# A nanobody at the helices and loops of PtsH

A phenylalanine in a loop of the bacterial protein PtsH, just past the end of a helix, offered its aromatic ring to a nanobody (VHH). The site extended from that ring across neighbouring helices to a loop near the target's N-terminus.

Target sequence: MPRATPKLFRPSEKPRRPACLPTHPFSDGLRQEENAMQKQSIEIINKLGLHARASSKFTQTASQFQSEVWVTKNGNRVNGKSIMGLMMLAAAKGSVIELETDGPDEAAAMQALADLINDYFGEGE

Starting nanobody: QLQLVESGGGLVQAGGSMRLSCAASRNDGYFVMGWHRQAPGKQRELVAKIILSAIIYADSVKGRFTISRDNTKNTVYLQMNSLKVEDTAVYYCAAGTLDGFEDYWGQGTQVTVSS

Modelled complex:
Amino acid sequence: MPRATPKLFRPSEKPRRPACLPTHPFSDGLRQEENAMQKQSIEIINKLGLHARASSKFTQTASQFQSEVWVTKNGNRVNGKSIMGLMMLAAAKGSVIELETDGPDEAAAMQALADLINDYFGEGE
Amino acid sequence: QLQLVESGGGLVQAGGSMRLSCAASRNDGYFVMGWHRQAPGKQRELVAKIILSAIIYADSVKGRFTISRDNTKNTVYLQMNSLKVEDTAVYYCAAGTLDGFEDYWGQGTQVTVSS
């Protein structure tokens, strides 16, 4: 096996569109055609919420995508690819979080993360 | 240990179709499964992968290749249509779990597209 080069299931951890905002009217079609982001509110439904194991599954899932992933609860916005960031949200069962995905695979990222959450992070409860 | 067994490769004319299969020896819950390929002298590149219900394709194969999974058989498939000479490569099945850090690879199957 070649050993170092392909990131089989972990694309770049720095998905980026670094200058997504010098928007101006002259190129407003370019901004819209970049699919500025996906945004969705989702309720945490698993018994233990975003505890360490669930946060690890979330970050490993998010890291499969090149898109940026952000998670917001009560105005606190954290990097969805950071297990420390997610745990700091303290999102218990019943919490509503806002997911954002932004990048070339943003729709697929949103779909996978929503599926993970709605499947109780695979915890069965 | 997880073992991956590819099948279905071979020789095909340009414009033709081929289906690859990859059977996993067990189901360890949340698998990311997919296909990579390596042409001679080039780096291995992603072709397609399934992450839960989400699917990602490399731009070079979108619209021509379709990945699917049969969870009852722990098997992933790659249907390749409208094949081009540039699709000639060794195709590797790959899998990983969302709670692990190691990736698993098959031995590879040669796909050769002749003009």

All structures were computed, and the effect of each edit was inferred from the predicted interface rather than measured. Residues are numbered sequentially along each chain, without an antibody numbering scheme.

In the starting design, the binder's CDR2 lay against that phenylalanine, F65, and the target helix bearing A108 to L116. CDR1 and CDR3 reached target Q64 and T61, respectively, while CDR3 and framework residues gathered around target L8. Each variant was made from the running best and compared with it.

## CDR2 and CDR1, from target F65 to G122

The edit I51V shortened a CDR2 side chain by one carbon, and computed binding went up. Valine rested against target Q64 and F65, as isoleucine had. Elsewhere, binder L98 gained a contact with target K57, while binder V32 lost target F9 and binder H36 and W105 lost target L8. The smaller side chain may have let CDR2 settle more comfortably beside the ring. This variant became the running best.

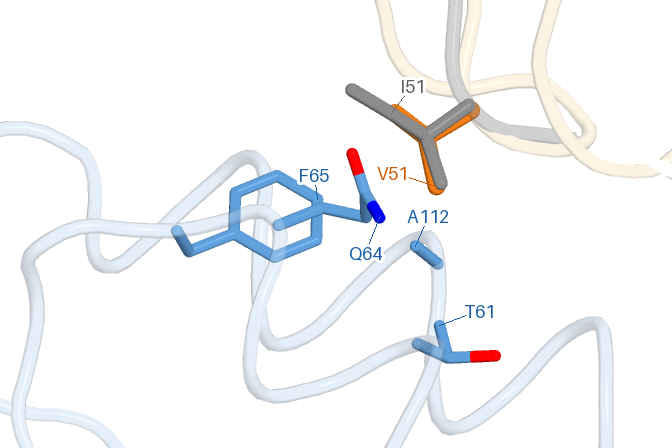
I51V near target T61, Q64, F65 and A112, with the old side chain in gray, the new one in orange and target residues in blue. Dashes in these pictures mark polar contacts in a single prediction; the text counts only contacts that most of the models share.

Pairing F31L in CDR1 with L52F in CDR2 left computed binding about level. Binder F31 had touched target Q60, whereas L31 found no steady partner. Binder F52 kept the leucine's contact with target L116 and added A112 and D115, and binder S53 gained a backbone hydrogen bond to D115. The effects may have cancelled, or both may have been small. Neither edit was carried forward from this variant.

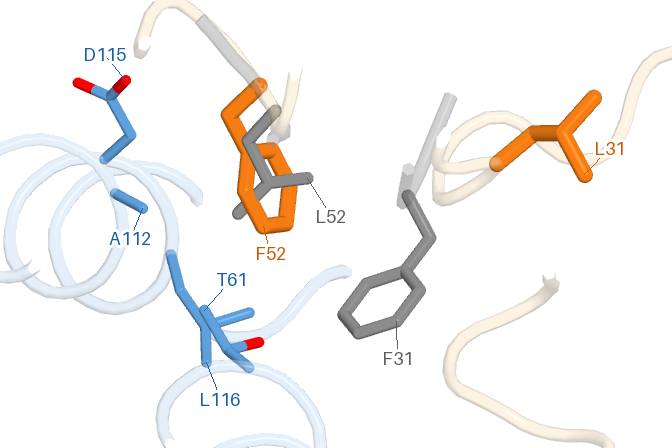
L52F and F31L with target T61, A112, D115 and L116, the old binder overlaid on the new pose.

With L52K, computed binding fell sharply. Lysine gave up the contact with target L116, lying against target D115 and forming a salt bridge with D119 instead. An ion pair has to compete with water, and this one probably did not repay the loss of nonpolar contact between two leucines.

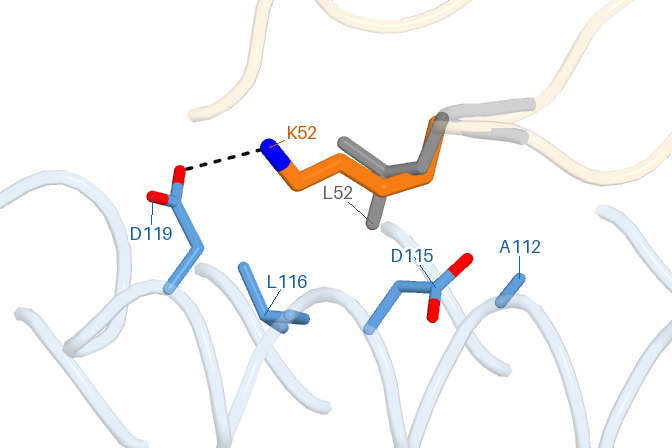
L52K beside target A112, D115, L116 and D119.

L52H also sent computed binding far down. Histidine still reached target L116 and touched D115 as well, so mere contact with L116 was not enough. A polar imidazole ring is costlier to remove from water than a leucine side chain, which suggested that this position preferred a hydrophobic residue. L52 stayed.

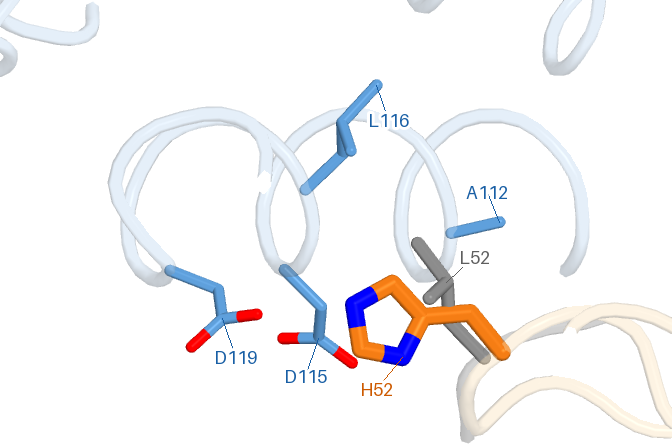
L52H among target A112, D115, L116 and D119.

Further along CDR2, I56M lowered computed binding. Methionine kept the contact with target F65 and extended to D105. Binder D99 gained a contact with target K57, but binder A54 lost one with target Q111. A longer, more flexible chain may have seated the loop less well than the compact isoleucine, and the edit was dropped.

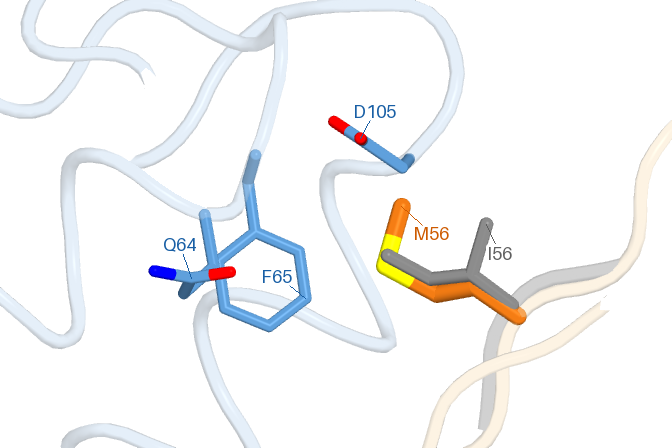
I56M with target Q64, F65 and D105, the old binder overlaid on the new pose.

Computed binding went down with Y30L in CDR1. In the starting design, the tyrosine had touched target L116 and G122 and hydrogen-bonded to D119 and the G122 backbone. In the running best, however, it had no steady contact, and neither did its replacement. The contacts did not explain the decline, and Y30 was retained.

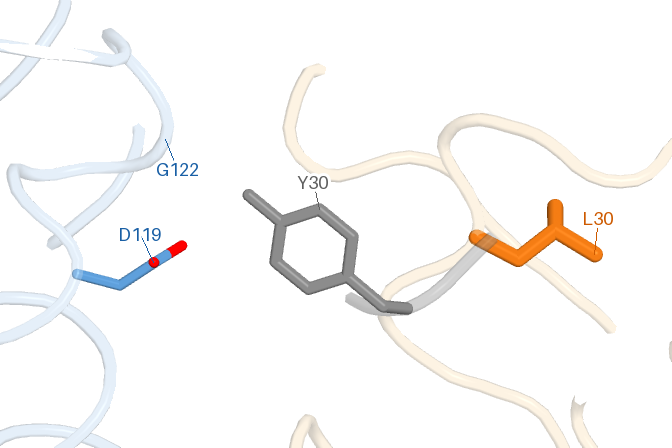
Y30L shown with target D119 and G122.

Back in CDR2, V51F brought a steep drop in computed binding. Valine had fitted against target Q64 and F65, but the phenylalanine variant could not be placed on the target with confidence. Since valine had also outperformed isoleucine, a plausible reading was that this spot had little room for a large side chain.

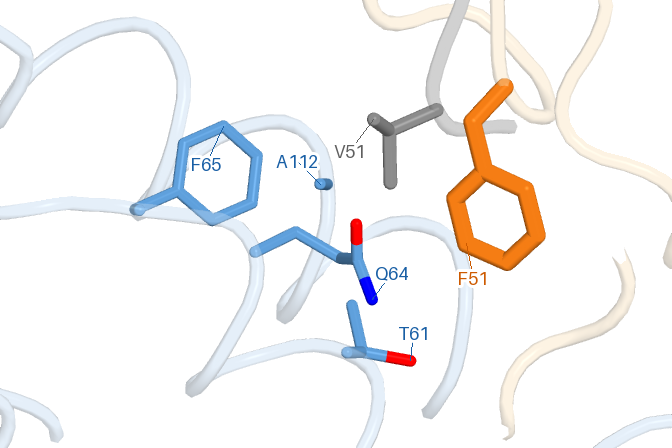
V51F with target T61, Q64, F65 and A112.

When V51L and L52N were combined, computed binding went far down. No reliable binding geometry emerged to replace the old contacts with target Q64, F65 and L116. Extra bulk at binder position 51 and a polar amide at 52 were both plausible causes, but their effects could not be separated. The running best still carried only I51V.

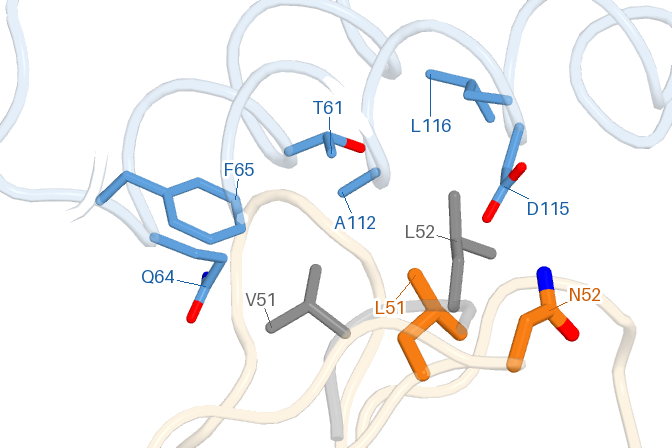
V51L and L52N overlaid on the earlier design's pose, near target Q64, F65, A112 and L116.

## CDR3 at target K57 and CDR2 at target F65 and A108

The CDR3 edit L98E cut computed binding severely. Leucine had lain against target K57, whereas glutamate only grazed it, although binder K49 gained a contact with target Q64. An acid beside a lysine might look attractive, yet no salt bridge appeared. Lysine also has a long hydrocarbon stem, which may have been the surface that leucine used.

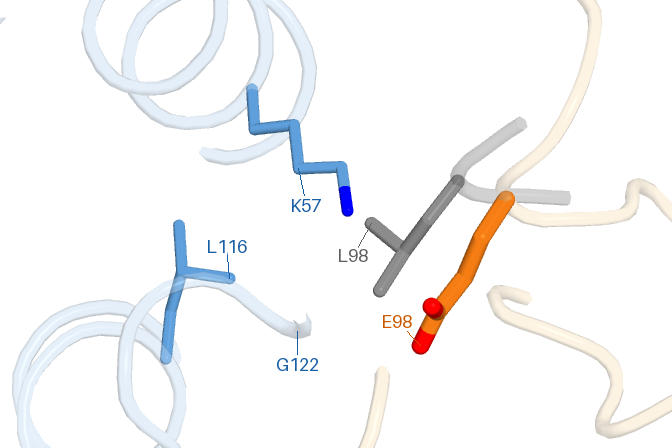
L98E near target K57, L116 and G122.

Computed binding rose with I56V in CDR2. Valine preserved the contact with target F65 while the binder shifted on the target. Like isoleucine, valine branches at its first side-chain carbon, so it may have offered similar packing while taking up less room. The variant became the running best, now carrying I51V and I56V.

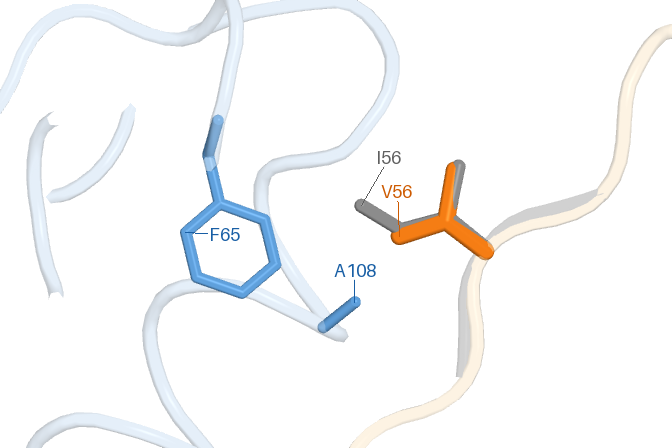
I56V beside target F65 and A108, the old binder overlaid on the new pose.

At the same position, V56W drove computed binding far down. Tryptophan lost target F65 and only brushed R10. The binder moved, its L52 gaining target A112 and its A54 losing target Q111. Together with the methionine and isoleucine results, this suggested that a small side chain fitted best here.

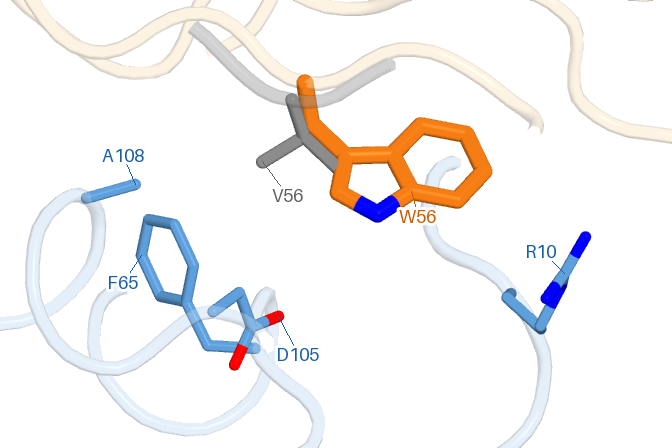
V56W with target R10, F65, D105 and A108.

A large fall in computed binding followed A54I, also in CDR2. Isoleucine kept alanine's contacts with target A108, Q111 and A112 and added F65. However, the pose changed, binder S53 lost its hydrogen bond to Q111, and binder V56 came off F65. The added bulk probably acted as a wedge, gaining contact at its neighbours' expense. A54 was kept.

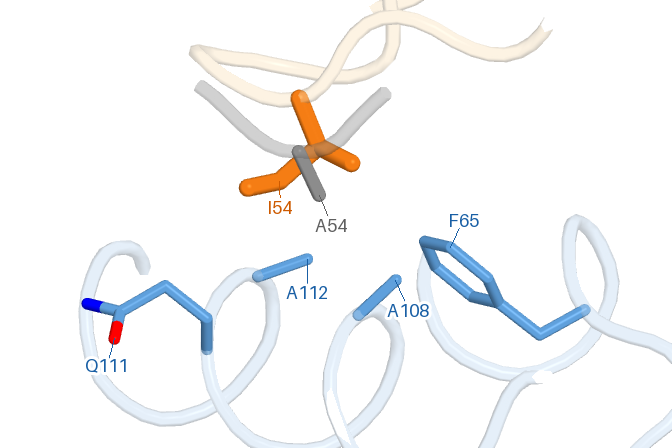
A54I among target F65, A108, Q111 and A112.

## The CDR loops around target Q60 and its neighbours

The CDR3 pair G96R and T97L made no appreciable difference to computed binding. Glycine had skimmed target F9, and arginine skimmed Q60 and Q64 instead. Binder position 97 stayed at the fringe of target Q60, while binder L98 came against Q60 in a shifted pose. Neither new side chain found a firm partner, which may explain the flat result. The running best was unchanged.

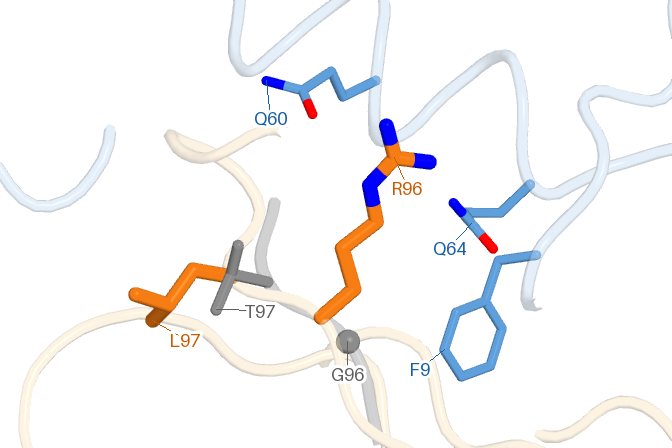
G96R and T97L near target F9, Q60 and Q64.

L98Q took computed binding down. In this running best, leucine made only glancing contact with target K57, Q60 and T61. Glutamine did likewise and also grazed L116, while the pose shifted and binder F31 met target Q64. These faint contacts explained little, though the result was consistent with a preference for a nonpolar side chain at position 98.

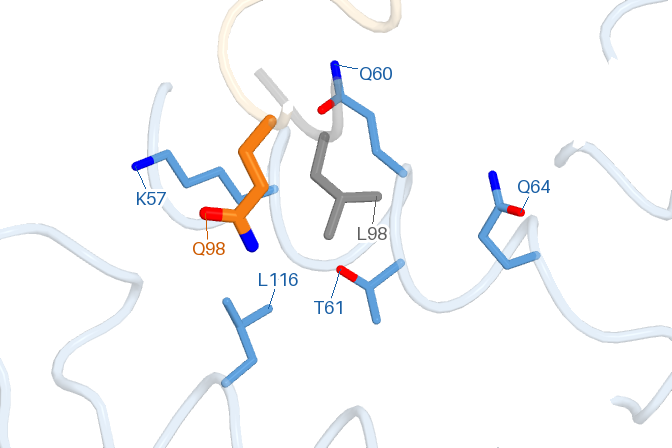
L98Q with target K57, Q60, T61, Q64 and L116.

With F31L in CDR1 and T97I in CDR3, computed binding climbed sharply. Binder F31 had lacked a steady contact in the running best, but L31 nestled against target Q60, T61 and Q64. Binder I97 made a backbone hydrogen bond to Q60, which threonine had scarcely reached. Nearby, binder D99 gained its own backbone hydrogen bond to Q60 and lay against target R53, forming a salt bridge.

The two loops appeared to have settled together onto this helix. Neither edit could be credited alone, especially as F31L had brought no net gain when paired with L52F. Both were carried into the running best.

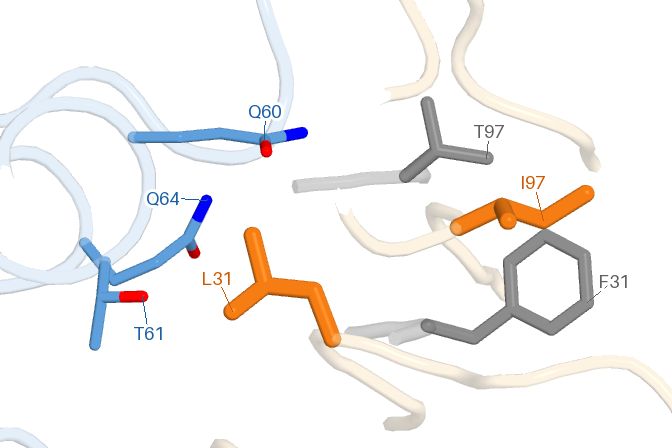
F31L and T97I beside target Q60, T61 and Q64.

A95W, near the base of CDR3, pushed computed binding far down. Alanine had lightly touched target L8 and F9, whereas tryptophan held no steady contact, and binder D99 lost its packing against target R53. The bulky ring may have disturbed the shape of CDR3, with effects further along the loop. The edit was discarded.

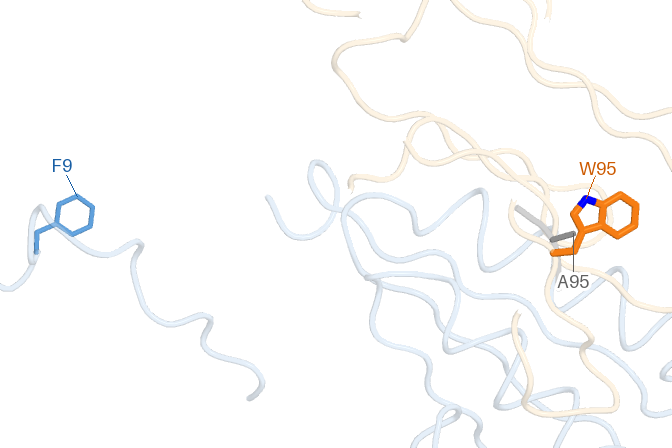
A95W shown with target F9.

Computed binding dropped heavily when A54S in CDR2 was combined with L98I in CDR3. Alanine had sat against target A108, Q111 and A112, and leucine against target K57, but the variant's placement was too uncertain to yield new contacts. The added hydroxyl, the altered branching or both could have been responsible, so neither edit took the blame alone.

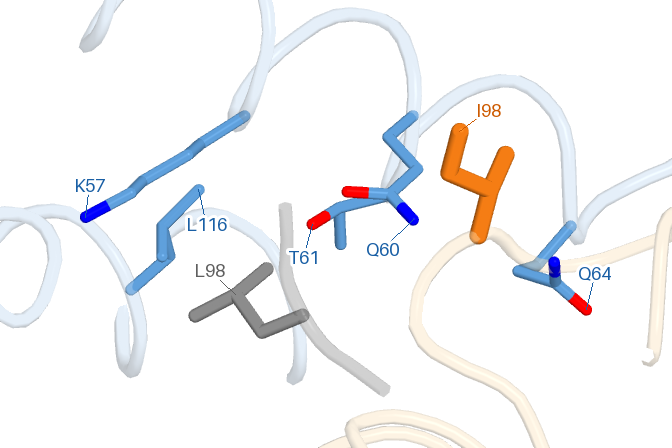
L98I overlaid on the earlier design's pose, near target K57, Q60, T61 and L116.

The single edit L98D likewise sent computed binding steeply down. Leucine's contact with target K57 gave way to a complex with no dependable arrangement. Both acids had now fared very poorly here, and neutral glutamine less so. That pattern suggested that polarity was costly at this position and negative charge more costly still, despite the nearby lysine.

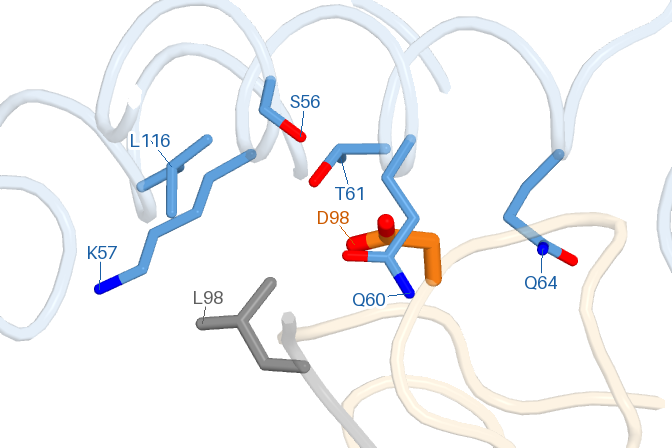
L98D overlaid on the earlier design's pose, with target S56, K57, Q60 and T61.

One residue along, D99S reduced computed binding. Aspartate had touched target R53 and K57, with a salt bridge to R53 and a backbone hydrogen bond to Q60. Serine kept none of these, and binder G100 lost its backbone hydrogen bond to Q60, although binder F101 gained a contact there. The charge pair had probably helped hold this stretch of backbone against the helix. D99 stayed.

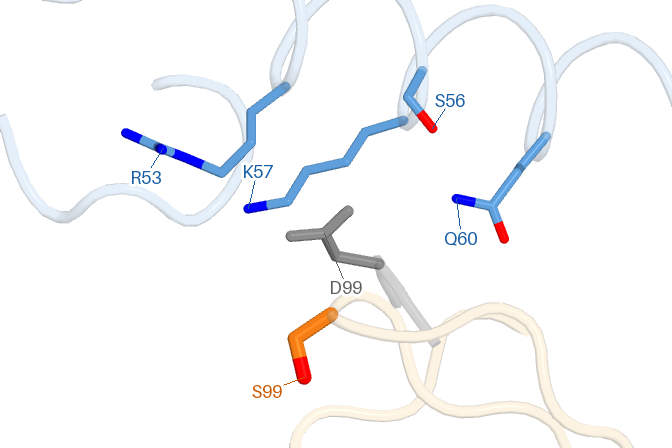
D99S near target R53, S56, K57 and Q60.

## The whole interface

The best design overall carried F31L, I51V, I56V and T97I. Its computed binding was far above that of the start, and its interface was predicted with confidence.

Final nanobody: QLQLVESGGGLVQAGGSMRLSCAASRNDGYLVMGWHRQAPGKQRELVAKIVLSAIVYADSVKGRFTISRDNTKNTVYLQMNSLKVEDTAVYYCAAGILDGFEDYWGQGTQVTVSS

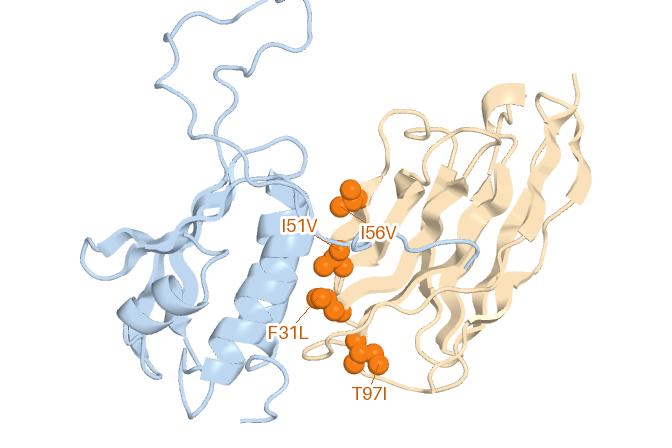
The whole final complex, with the target in pale blue, the binder in pale orange and side chains that differ from the start as orange spheres.

In CDR2, the predictions favored compact hydrophobic side chains: valines at binder positions 51 and 56 against target F65, and alanine at 54 against target A108, Q111 and A112. Position 52 suited a nonpolar partner for target L116, with leucine retained and phenylalanine tolerated in a paired edit. Binder S53 and K49 supplied hydrogen bonds, and CDR3 and framework residues covered target L8, though those residues were not varied.

Along the helix bearing target Q60, the predictions favored binder L31 and I97 as a pair, leucine at 98 beside target K57, and aspartate at 99 opposite target R53, with the CDR3 backbone hydrogen-bonded to Q60. They also preferred tyrosine to leucine at binder position 30, for no evident reason in the contacts. They disfavored added bulk at binder positions 51, 54, 56 and 95, and polar or charged side chains at 52 and 98, even where an opposite charge lay close by on the target.